Biochemist: Which surface of the target, a DUF3081 domain-containing protein from Spongiibacter, does this antibody Fv cover?

The target sequence: MEKRKFRPAELLRSFELVQQYGVASSDSWGREYGPIKVSSGIDGYTITLENRRASVTVNFHNTLSFSTTDRAALESLHRDIANVSRELNEVA

The starting Fv: VH: EVQLVQSGAEVKKPGASVKVSCKASGYTFEIYFMHWVRQAPGQGLEWIGGINPKIGKAFYRRKFQGRVTMTADTSTSTVYMELSSLRSEDTAVYYCARGSGGFGLFEYWGQGTLVTVSS VL: DVQVTQSPSSLSASVGDRVTITCRSSESVLNEDDFEQLSWYLHKPGKAPQLLIYEASIRESGVPDRFSGSGSGTDFTLTISSLQPEDFATYYCQQSLHTPFTFGQGTKVEIK

A model of the two together, with the target as the first chain:
């Protein structure tokens, strides 16, 4: 099976959807919807999307940083982001 | 612990309306869609529609459009489904089901509410 | 609408048997991120449905490992490797690629 990739433009759209339709997180200044929490970096240039197992950060110039190299954790994060985005795009 | 507790059984005559409630607990109510699924006697499962409880926007399977209304009350963490112009074919067990991190994935279900439509 | 069709409609089996149920969708349920939008549920009379398998092959938490799912595109299979007394129920596949979300007609697994 081909390896799925995180794409910065898709991550940004997912961030925007969770900002719009999510709620303030109880333990941070981020917002959450379903299993996904999103936040902006203090520097104002980065966004982060995370679940319980992993996070991905979109840095300045659209480079990506990950909290782990664990392939299963990153796949779960990709799945959760994709599923939340589809739900919010198609039915919100 | 996630729980969905539904209102009790209803008996209705054709042409009437029924309103079924689903009270949620154990999670942040506003960040998951709530769906309704029914099962008529001897039949399979049928998705009716769903609601975004934060904004109160509902979407319905086309065959129910015009007869079903879904609403949410965030202050009581309760979703309602009202079905009008009841027919005998609407006799079914009605379930609420929470979406769970996946589009159309129903991980948590209410206990079901039997609605009987008879003359 | 995406139609899903199960086979068989019913079957009889004994405790310990290997059981296979198939589900065919009218179109591919693979989404743009390459995840199969196909789930399996177990349903007993008087109880709520129970999610068993999602994304074709991933077991829900707490589901015994005798349940497994496989398949891709339009053809999917639920396998119970060694049937237990609590597994006599009706099984449904469900597609979630597009609304309306649709279930198969069900497969009743009976004793004997």
């Amino acid at each position: 099976m081909e390896k799925r990739k995180f794409r910065p433009a898709e991550l940004l759209r997912s961030f925007e959807l969770v900002q719009q339709y999510g709620v303030a997180s109880s333990d941070s200044w981020g917002r959450e919807y379903g299993p996904i929490k999103v936040s902006s970096g203090i520097d104002g240039y980065t966004i982060t999307l995370e679940n319980r197992r992993a996070s991905v950060t979109v840095n300045f110039h659209n480079t990506l940083s990950f909290s782990t190299t664990d392939r299963a954790a990153l796949e779960s994060l990709h799945r959760d982001i994709a599923n939340v985005s589809r739900e919010l795009n198609e039915v919100a | 612990e996630v729980q969905l507790v539904q209102s009790g059984a209803e008996v209705k005559k054709p042409g009437a309306s029924v309103k079924v409630s689903c009270k949620a607990s154990g999670y942040t109510f506003e960040i998951y869609f709530m769906h309704w699924v029914r099962q008529a006697p001897g039949q399979g499962l049928e998705w009716i529609g769903g609601i975004n409880p934060k904004i109160g926007k509902a979407f319905y399977r086309r065959k129910f459009q015009g007869r079903v209304t879904m609403t949410a009350d965030t202050s009581t963490s309760t979703v309602y489904m009202e079905l009008s112009s009841l027919r005998s074919e609407d006799t079914a067990v009605y379930y609420c089901a929470r979406g769970s991190g996946g589009f159309g994935l129903f991980e948590y279900w209410g206990q079901g509410t039997l609605v009987t439509v008879s003359s | 609408d995406v139609q899903v069709t199960q086979s068989p409609s019913s079957l009889s089996a004994s405790v310990g048997d290997r059981v296979t149920i198939t589900c065919r969708s009218s179109e591919s349920v693979l989404n743009e991120d390459d995840f199969e939008q196909l789930s399996w549920y177990l349903h007993k009379p008087g109880k709520a449905p129970q999610l068993l398998i999602y994304e074709a092959s991933i077991r829900e938490s707490g589901v015994p490992d005798r349940f497994s799912g496989s398949g891709s595109g339009t053809d999917f299979t639920l396998t119970i490797s060694s049937l237990q007394p609590e597994d006599f129920a009706t099984y449904y596949c469900q597609q979630s690629l597009h609304t309306p979300f649709t279930f198969g007609q069900g497969t009743k697994v009976e004793i004997k």

Structural biologist: It covers the target's C-terminal helix and a neighbouring patch around Y21, V23 and Y33. Binder residues carry a VH or VL label and are numbered sequentially along each chain, without an antibody scheme. All structures and binding effects here are computed, not measured.

Biochemist: What happens with VH F33→Y/G102→M?

Structural biologist: The predicted effect is negative. In the starting design, VH F33 rests against target Y33, E87 and V91, while VH G102 grazes N83 and E87. The candidate cannot be placed reliably. Both mutations add bulk, so crowding is plausible, but neither can be singled out.

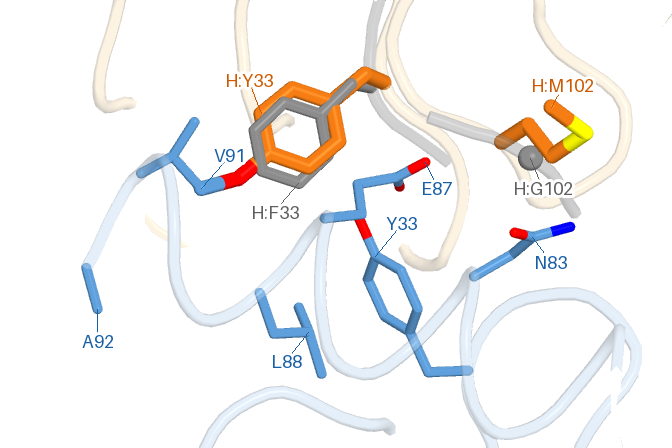
VH F33→Y/G102→M near target Y33, N83, E87 and V91, with old side chains gray, new ones orange and target residues blue. Dashes in these pictures mark polar contacts in a single prediction; a bond that most other predictions lack is treated as absent in the text.

Biochemist: And VL I58→F?

Structural biologist: The modelled interface deteriorates. The isoleucine only brushes target R79, and with phenylalanine no dependable binding mode emerges. So faint a contact does not explain the loss.

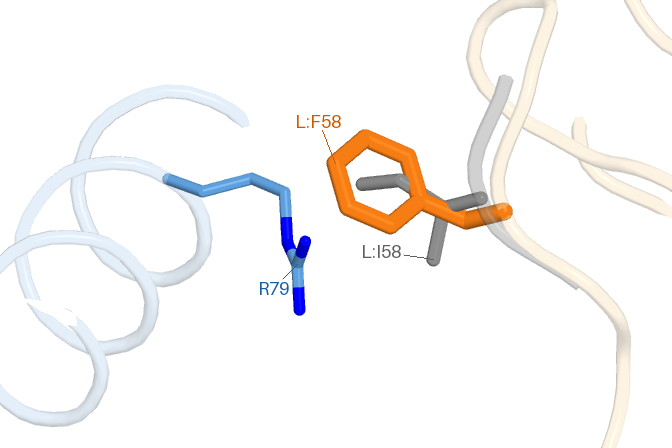
VL I58→F beside target R79.

Biochemist: How does VH K54→M fare?

Structural biologist: Its predicted effect is negative. The lysine lies against target Y21 and hydrogen-bonds to the G22 backbone, although it sits near the similarly charged R31. Methionine leaves the pose uncertain, suggesting that the amino group is worth more than any repulsion it causes.

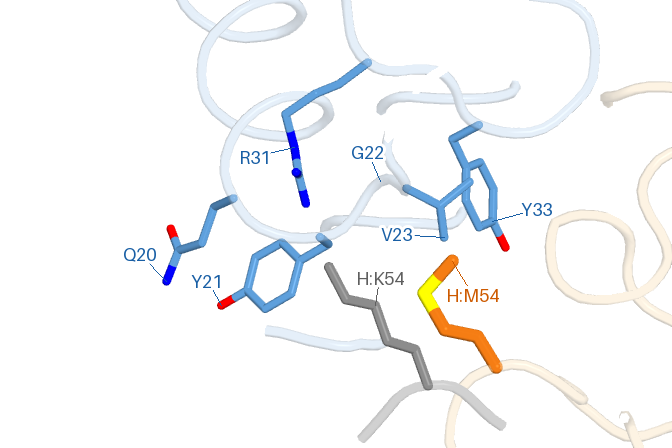
VH K54→M among target Y21, G22, V23 and R31.

Biochemist: What about VH F33→K/VL E55→Q?

Structural biologist: The modelled interface deteriorates, and the placement is unreliable. Lysine removes the ring that meets target Y33 and V91. Glutamine neutralizes VL E55, which forms a salt bridge with target R79 and a hydrogen bond with N83. Either change could be responsible.

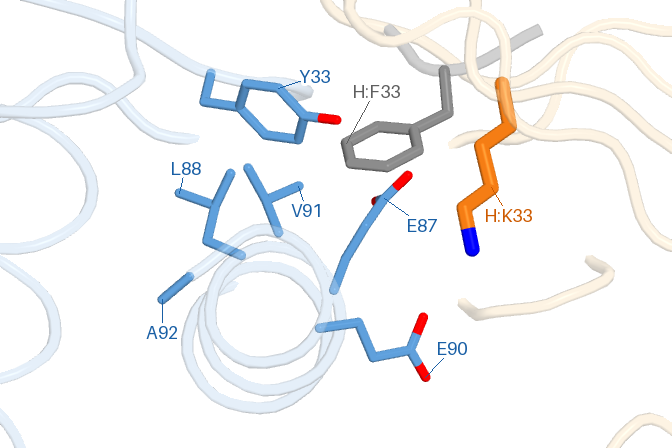
VH F33→K near target Y33, E87, E90 and V91.

Biochemist: What does VH I31→T do?

Structural biologist: It has a negative predicted effect. The isoleucine nestles against target V23, E32 and Y33, its backbone hydrogen-bonded to that of G34. Threonine gives no trustworthy pose, perhaps because a smaller, more polar side chain covers this patch poorly.

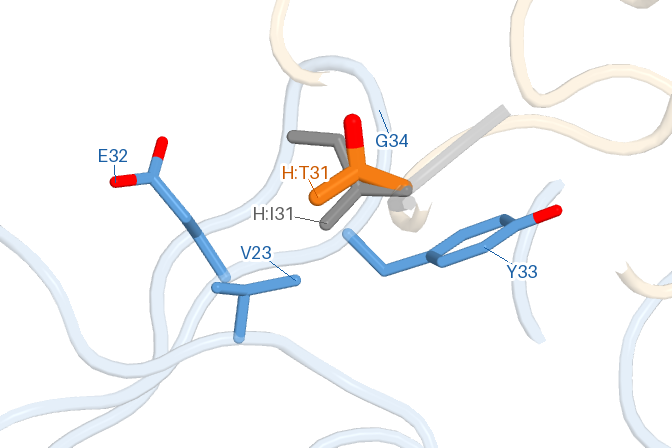
VH I31→T beside target V23, E32, Y33 and G34.

Biochemist: And VH Y32→L/VL F35→Y?

Structural biologist: Here the modelled interface deteriorates. Originally VH Y32 lies over target G34, and VL F35 leans on H78 and R79. Without a clear pose for the candidate, the contacts cannot say whether the lost ring or the added hydroxyl matters.

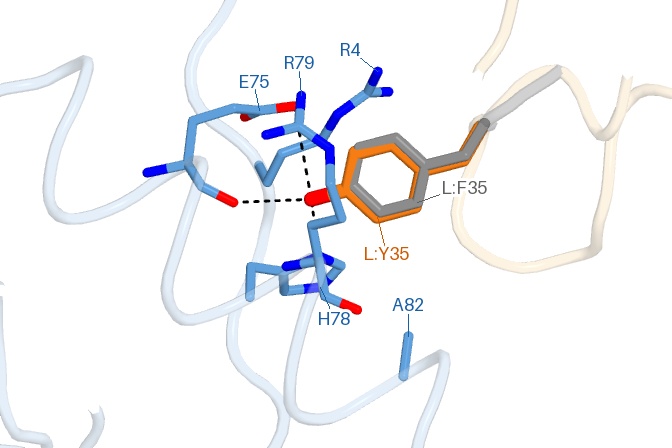
VL F35→Y near target H78, R79 and A82.

Biochemist: What comes of VH E30→F?

Structural biologist: The predicted effect is about neutral. Glutamate skims target V23 and Y33, whereas phenylalanine finds no lasting contact and the Fv docks differently. The starting design remains the running best.

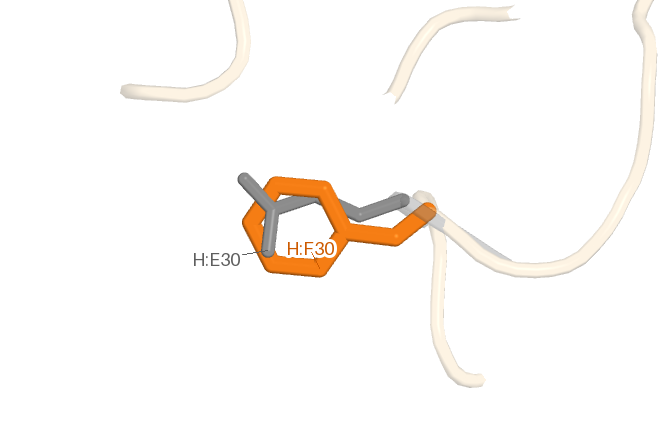
VH E30→F, with the old binder laid onto the new pose.

Biochemist: How about VH N52→Q/VL L97→K?

Structural biologist: The modelled interface improves, and both mutations enter the running best. VH N52 has no stable contact, but glutamine, one methylene longer, hydrogen-bonds to target Y33 and packs against it and V91. VH I55 and K57 also reach target V91, while VH F33 loses its contact with Y33. VL L97 only grazes target R86, and its replacement holds no contact. That points to the glutamine's reach, though the pairing prevents firm credit.

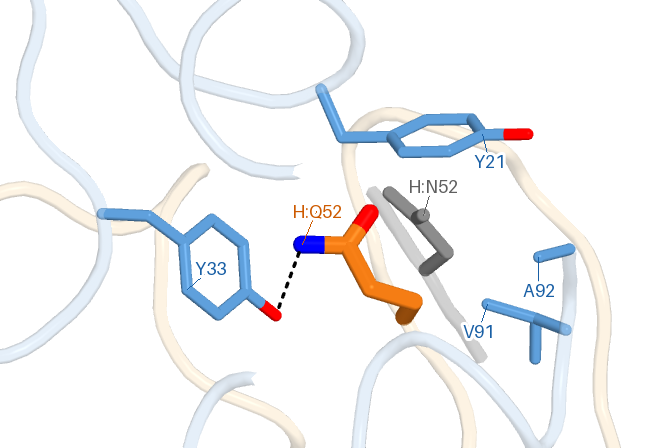
VH N52→Q near target Y21, Y33 and V91.

Biochemist: On that background, what does VH K54→F/VL D34→E do?

Structural biologist: The predicted effect is strongly negative. In the running best, VH K54 touches target V23, and VL D34 forms a salt bridge with target K5. The candidate has no convincing pose. Glutamate keeps the charge, so losing the lysine is the likelier cause, in line with the methionine result, but this is an inference.

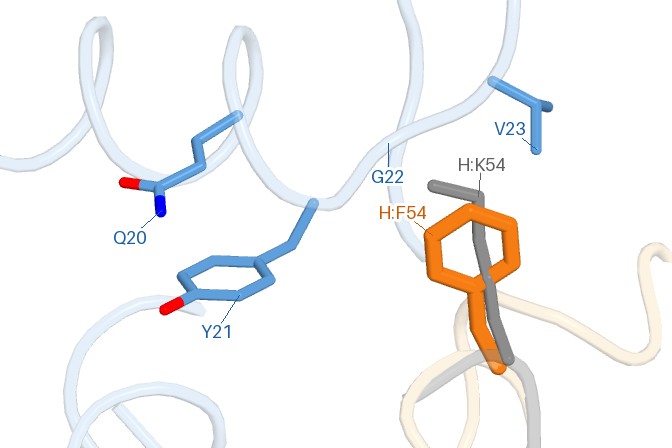
VH K54→F near target Y21, G22 and V23, with the variant laid onto the earlier design's pose.

Biochemist: And VH Q52→F/G102→Y?

Structural biologist: The modelled interface holds about level, so neither is kept. Phenylalanine gives up the hydrogen bond to target Y33 but contacts Y21, Y33 and V91, and the tyrosine settles against target N83. Meanwhile VH I31 loses its backbone bond to target G34. Gains and losses may simply cancel.

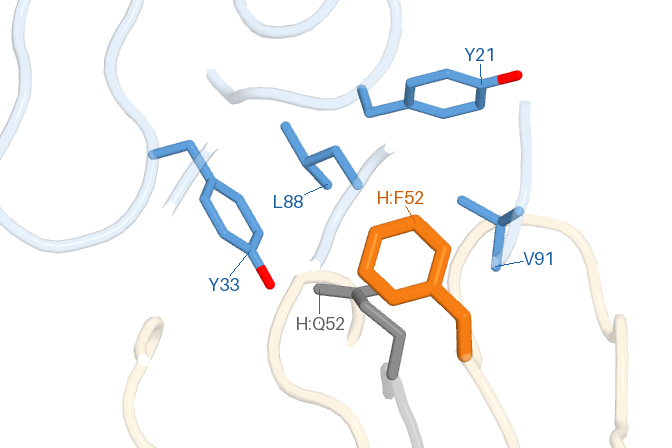
VH Q52→F among target Y21, Y33, L88 and V91.

Biochemist: What is predicted for VH E30→D/F59→Y?

Structural biologist: Essentially no change, and the running best stands. The shorter aspartate loosens a contact with target V23. Where VH F59 hardly reaches target E90, tyrosine hydrogen-bonds to its backbone and meets V91. However, VH K57 loses its packing with V91, and VH F103 with R86 and E90, which may offset the new bond.

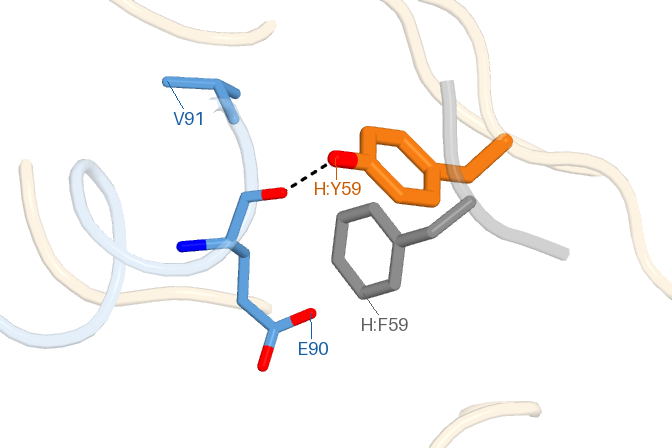
VH F59→Y beside target E90 and V91.

Biochemist: How does VH I55→F fare?

Structural biologist: The predicted effect is positive, making this the running best. Isoleucine touches target Y21 and V91; phenylalanine keeps both and adds L88 and A92. The larger ring seems to fill the hydrophobic surface between target Y21 and the helix end. VH Y32 and K57 also gain hydrogen bonds to the target backbone at G34 and E90, respectively, although VH F103 loses packing.

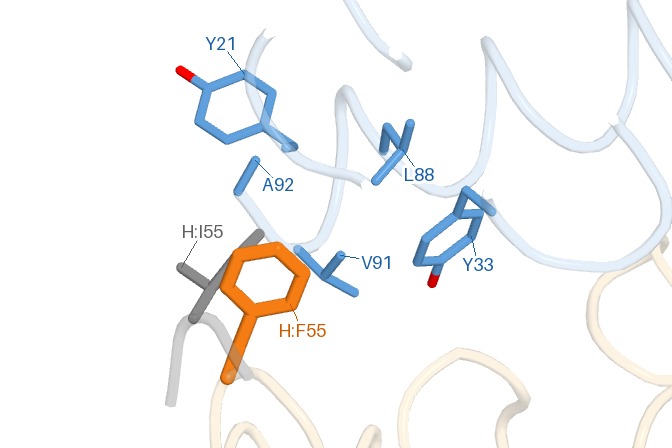
VH I55→F among target Y21, L88, V91 and A92.

Biochemist: What about VH I31→N?

Structural biologist: The modelled interface deteriorates sharply. Asparagine retains the backbone bond to target G34 and the contact with Y33, and even hydrogen-bonds to the E32 backbone. Yet it no longer packs against target V23, and neither do VH E30 and K54. As with threonine, a polar group appears to be a poor substitute for hydrophobic coverage.

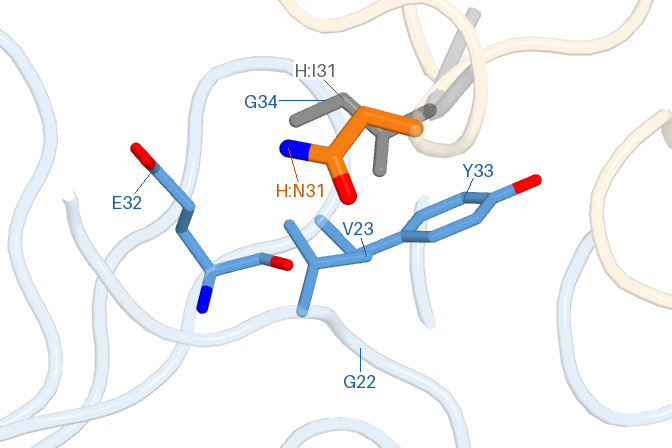
VH I31→N beside target V23, E32, Y33 and G34.

Biochemist: And VH G101→Q/F103→L?

Structural biologist: That pair has a large negative predicted effect. VH G101 lightly touches target P35, N83 and V84, and VH F103 brushes E87. The candidate docks differently, with leucine on target F60 and glutamine just reaching N62. The original site may lack room for a side chain at VH 101, though the leucine could contribute.

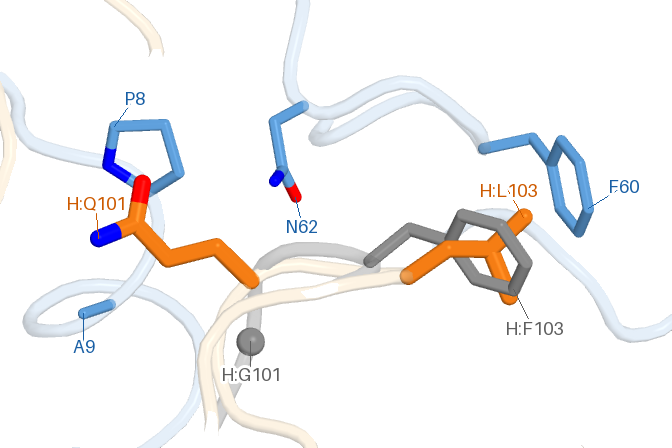
VH G101→Q/F103→L near target F60 and N62, with the old binder laid onto the new pose.

Biochemist: What happens with VH K54→R/G101→L?

Structural biologist: The modelled interface deteriorates markedly. Arginine keeps the contact with target V23 and hydrogen-bonds to the Y21 and G22 backbones, but approaches the positive R31. Leucine presses against target P35, D80 and N83, while VL D33 loses A82. Repulsion or crowding might outweigh the added contacts, which alone do not explain the result.

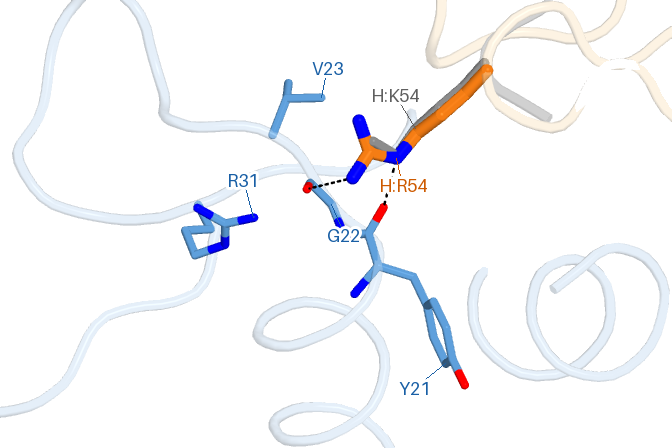
VH K54→R near target Y21, G22, V23 and R31.

Biochemist: How about VH Q52→E/VL D34→E?

Structural biologist: The predicted effect is heavily negative. The pose changes, and VH 52 trades target Y33 and V91 for G44 and Y45. VL 34 keeps its backbone hydrogen bond to target R4 and adds a salt bridge there. A charge at VH 52 plausibly suits the largely hydrophobic patch badly, but the VL mutation is never seen alone and may share the blame.

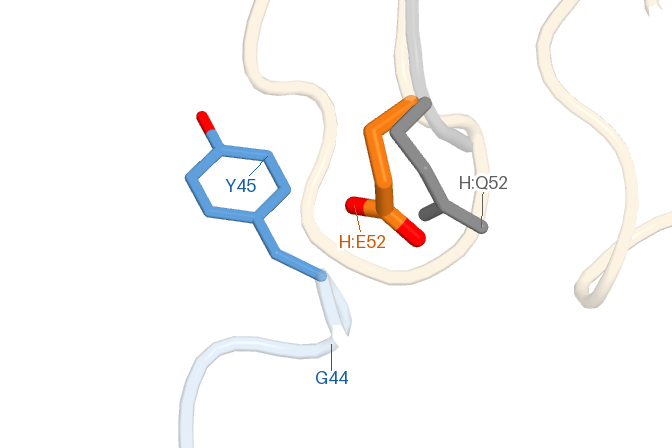
VH Q52→E near target G44 and Y45, with the old binder laid onto the new pose.

Biochemist: What does VL Y54→Q/F101→P do?

Structural biologist: The modelled interface improves, and both mutations join the running best. The framework tyrosine scarcely meets target R79, whereas glutamine hydrogen-bonds to it, an amide oxygen being a natural partner for arginine. VL 101 has no persistent target contact before or after. The new bond is the visible explanation, but an indirect effect of proline on the loop remains possible.

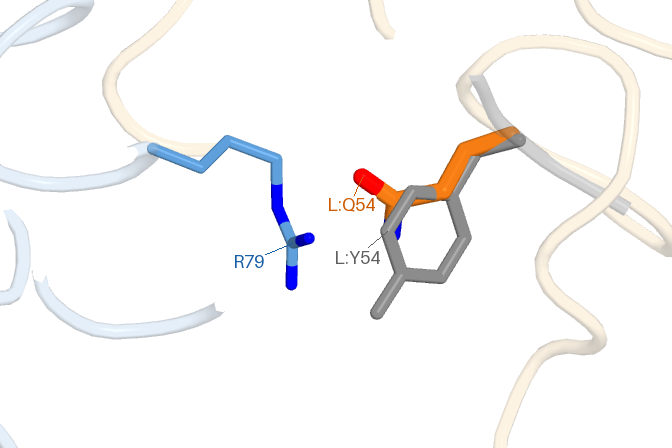
VL Y54→Q beside target R79.

Biochemist: And VH G101→L by itself?

Structural biologist: Its predicted effect is strongly negative. In the running best, the glycine makes a backbone-to-backbone hydrogen bond with target V84. Leucine holds no contact, the Fv shifts, and VH Q52 loses its packing against target Y33. Glycine probably permits a close approach that bulkier residues block, which fits every candidate mutated here.

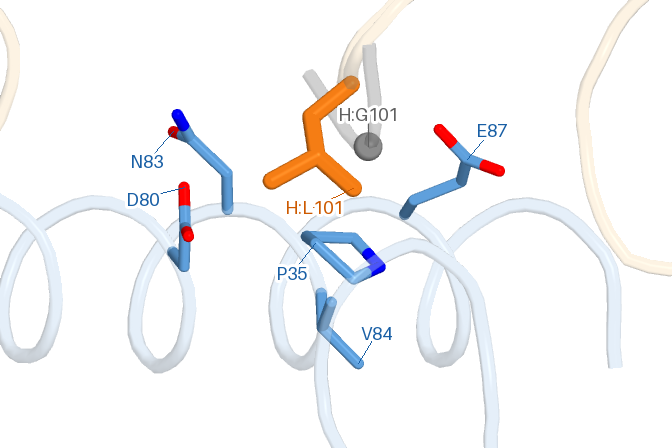
VH G101→L near target P35, N83, V84 and E87.

Biochemist: Which design ranks highest overall?

Structural biologist: The one carrying VH N52→Q/I55→F and VL Y54→Q/L97→K/F101→P. Its predicted binding is far better than the start's, and its interface is modelled with confidence.

Its sequence: VH: EVQLVQSGAEVKKPGASVKVSCKASGYTFEIYFMHWVRQAPGQGLEWIGGIQPKFGKAFYRRKFQGRVTMTADTSTSTVYMELSSLRSEDTAVYYCARGSGGFGLFEYWGQGTLVTVSS VL: DVQVTQSPSSLSASVGDRVTITCRSSESVLNEDDFEQLSWYLHKPGKAPQLLIQEASIRESGVPDRFSGSGSGTDFTLTISSLQPEDFATYYCQQSKHTPPTFGQGTKVEIK

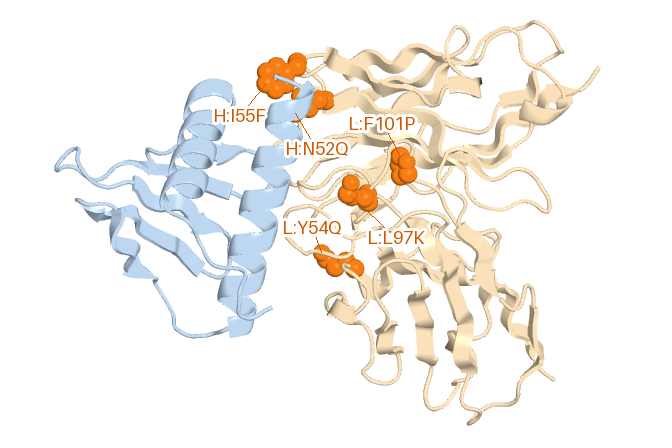
The whole final complex, with the target pale blue, the binder pale orange and side chains that differ from the start as orange spheres.

Biochemist: So what does this target want from a binder?

Structural biologist: The predictions favor hydrophobic coverage of two patches: isoleucine at VH 31 against target V23 and Y33, and phenylalanine at VH 55 against Y21, L88 and V91. VH F33 and F59 also gather around target V91. At VH 52 they favor an uncharged residue long enough to reach target Y33, such as glutamine or perhaps phenylalanine, though that evidence comes from paired mutations. Lysine is preferred at VH 54, and glycine at VH 101, where the backbone meets the target helix.

On the VL side, the favored arrangement surrounds target R79 with a salt bridge from VL E55, a hydrogen bond from VL Q54 and the ring of VL F35, while VL D33 pairs with target R4 and R86. None of these is tested alone.

The predictions argue against polar residues at VH 31, bulk at VH 101, methionine at VH 54 and phenylalanine at VL 58, and less certainly against charge at VH 33 or 52. They do not reward an extra hydrogen bond that comes at the cost of hydrophobic packing around target V23.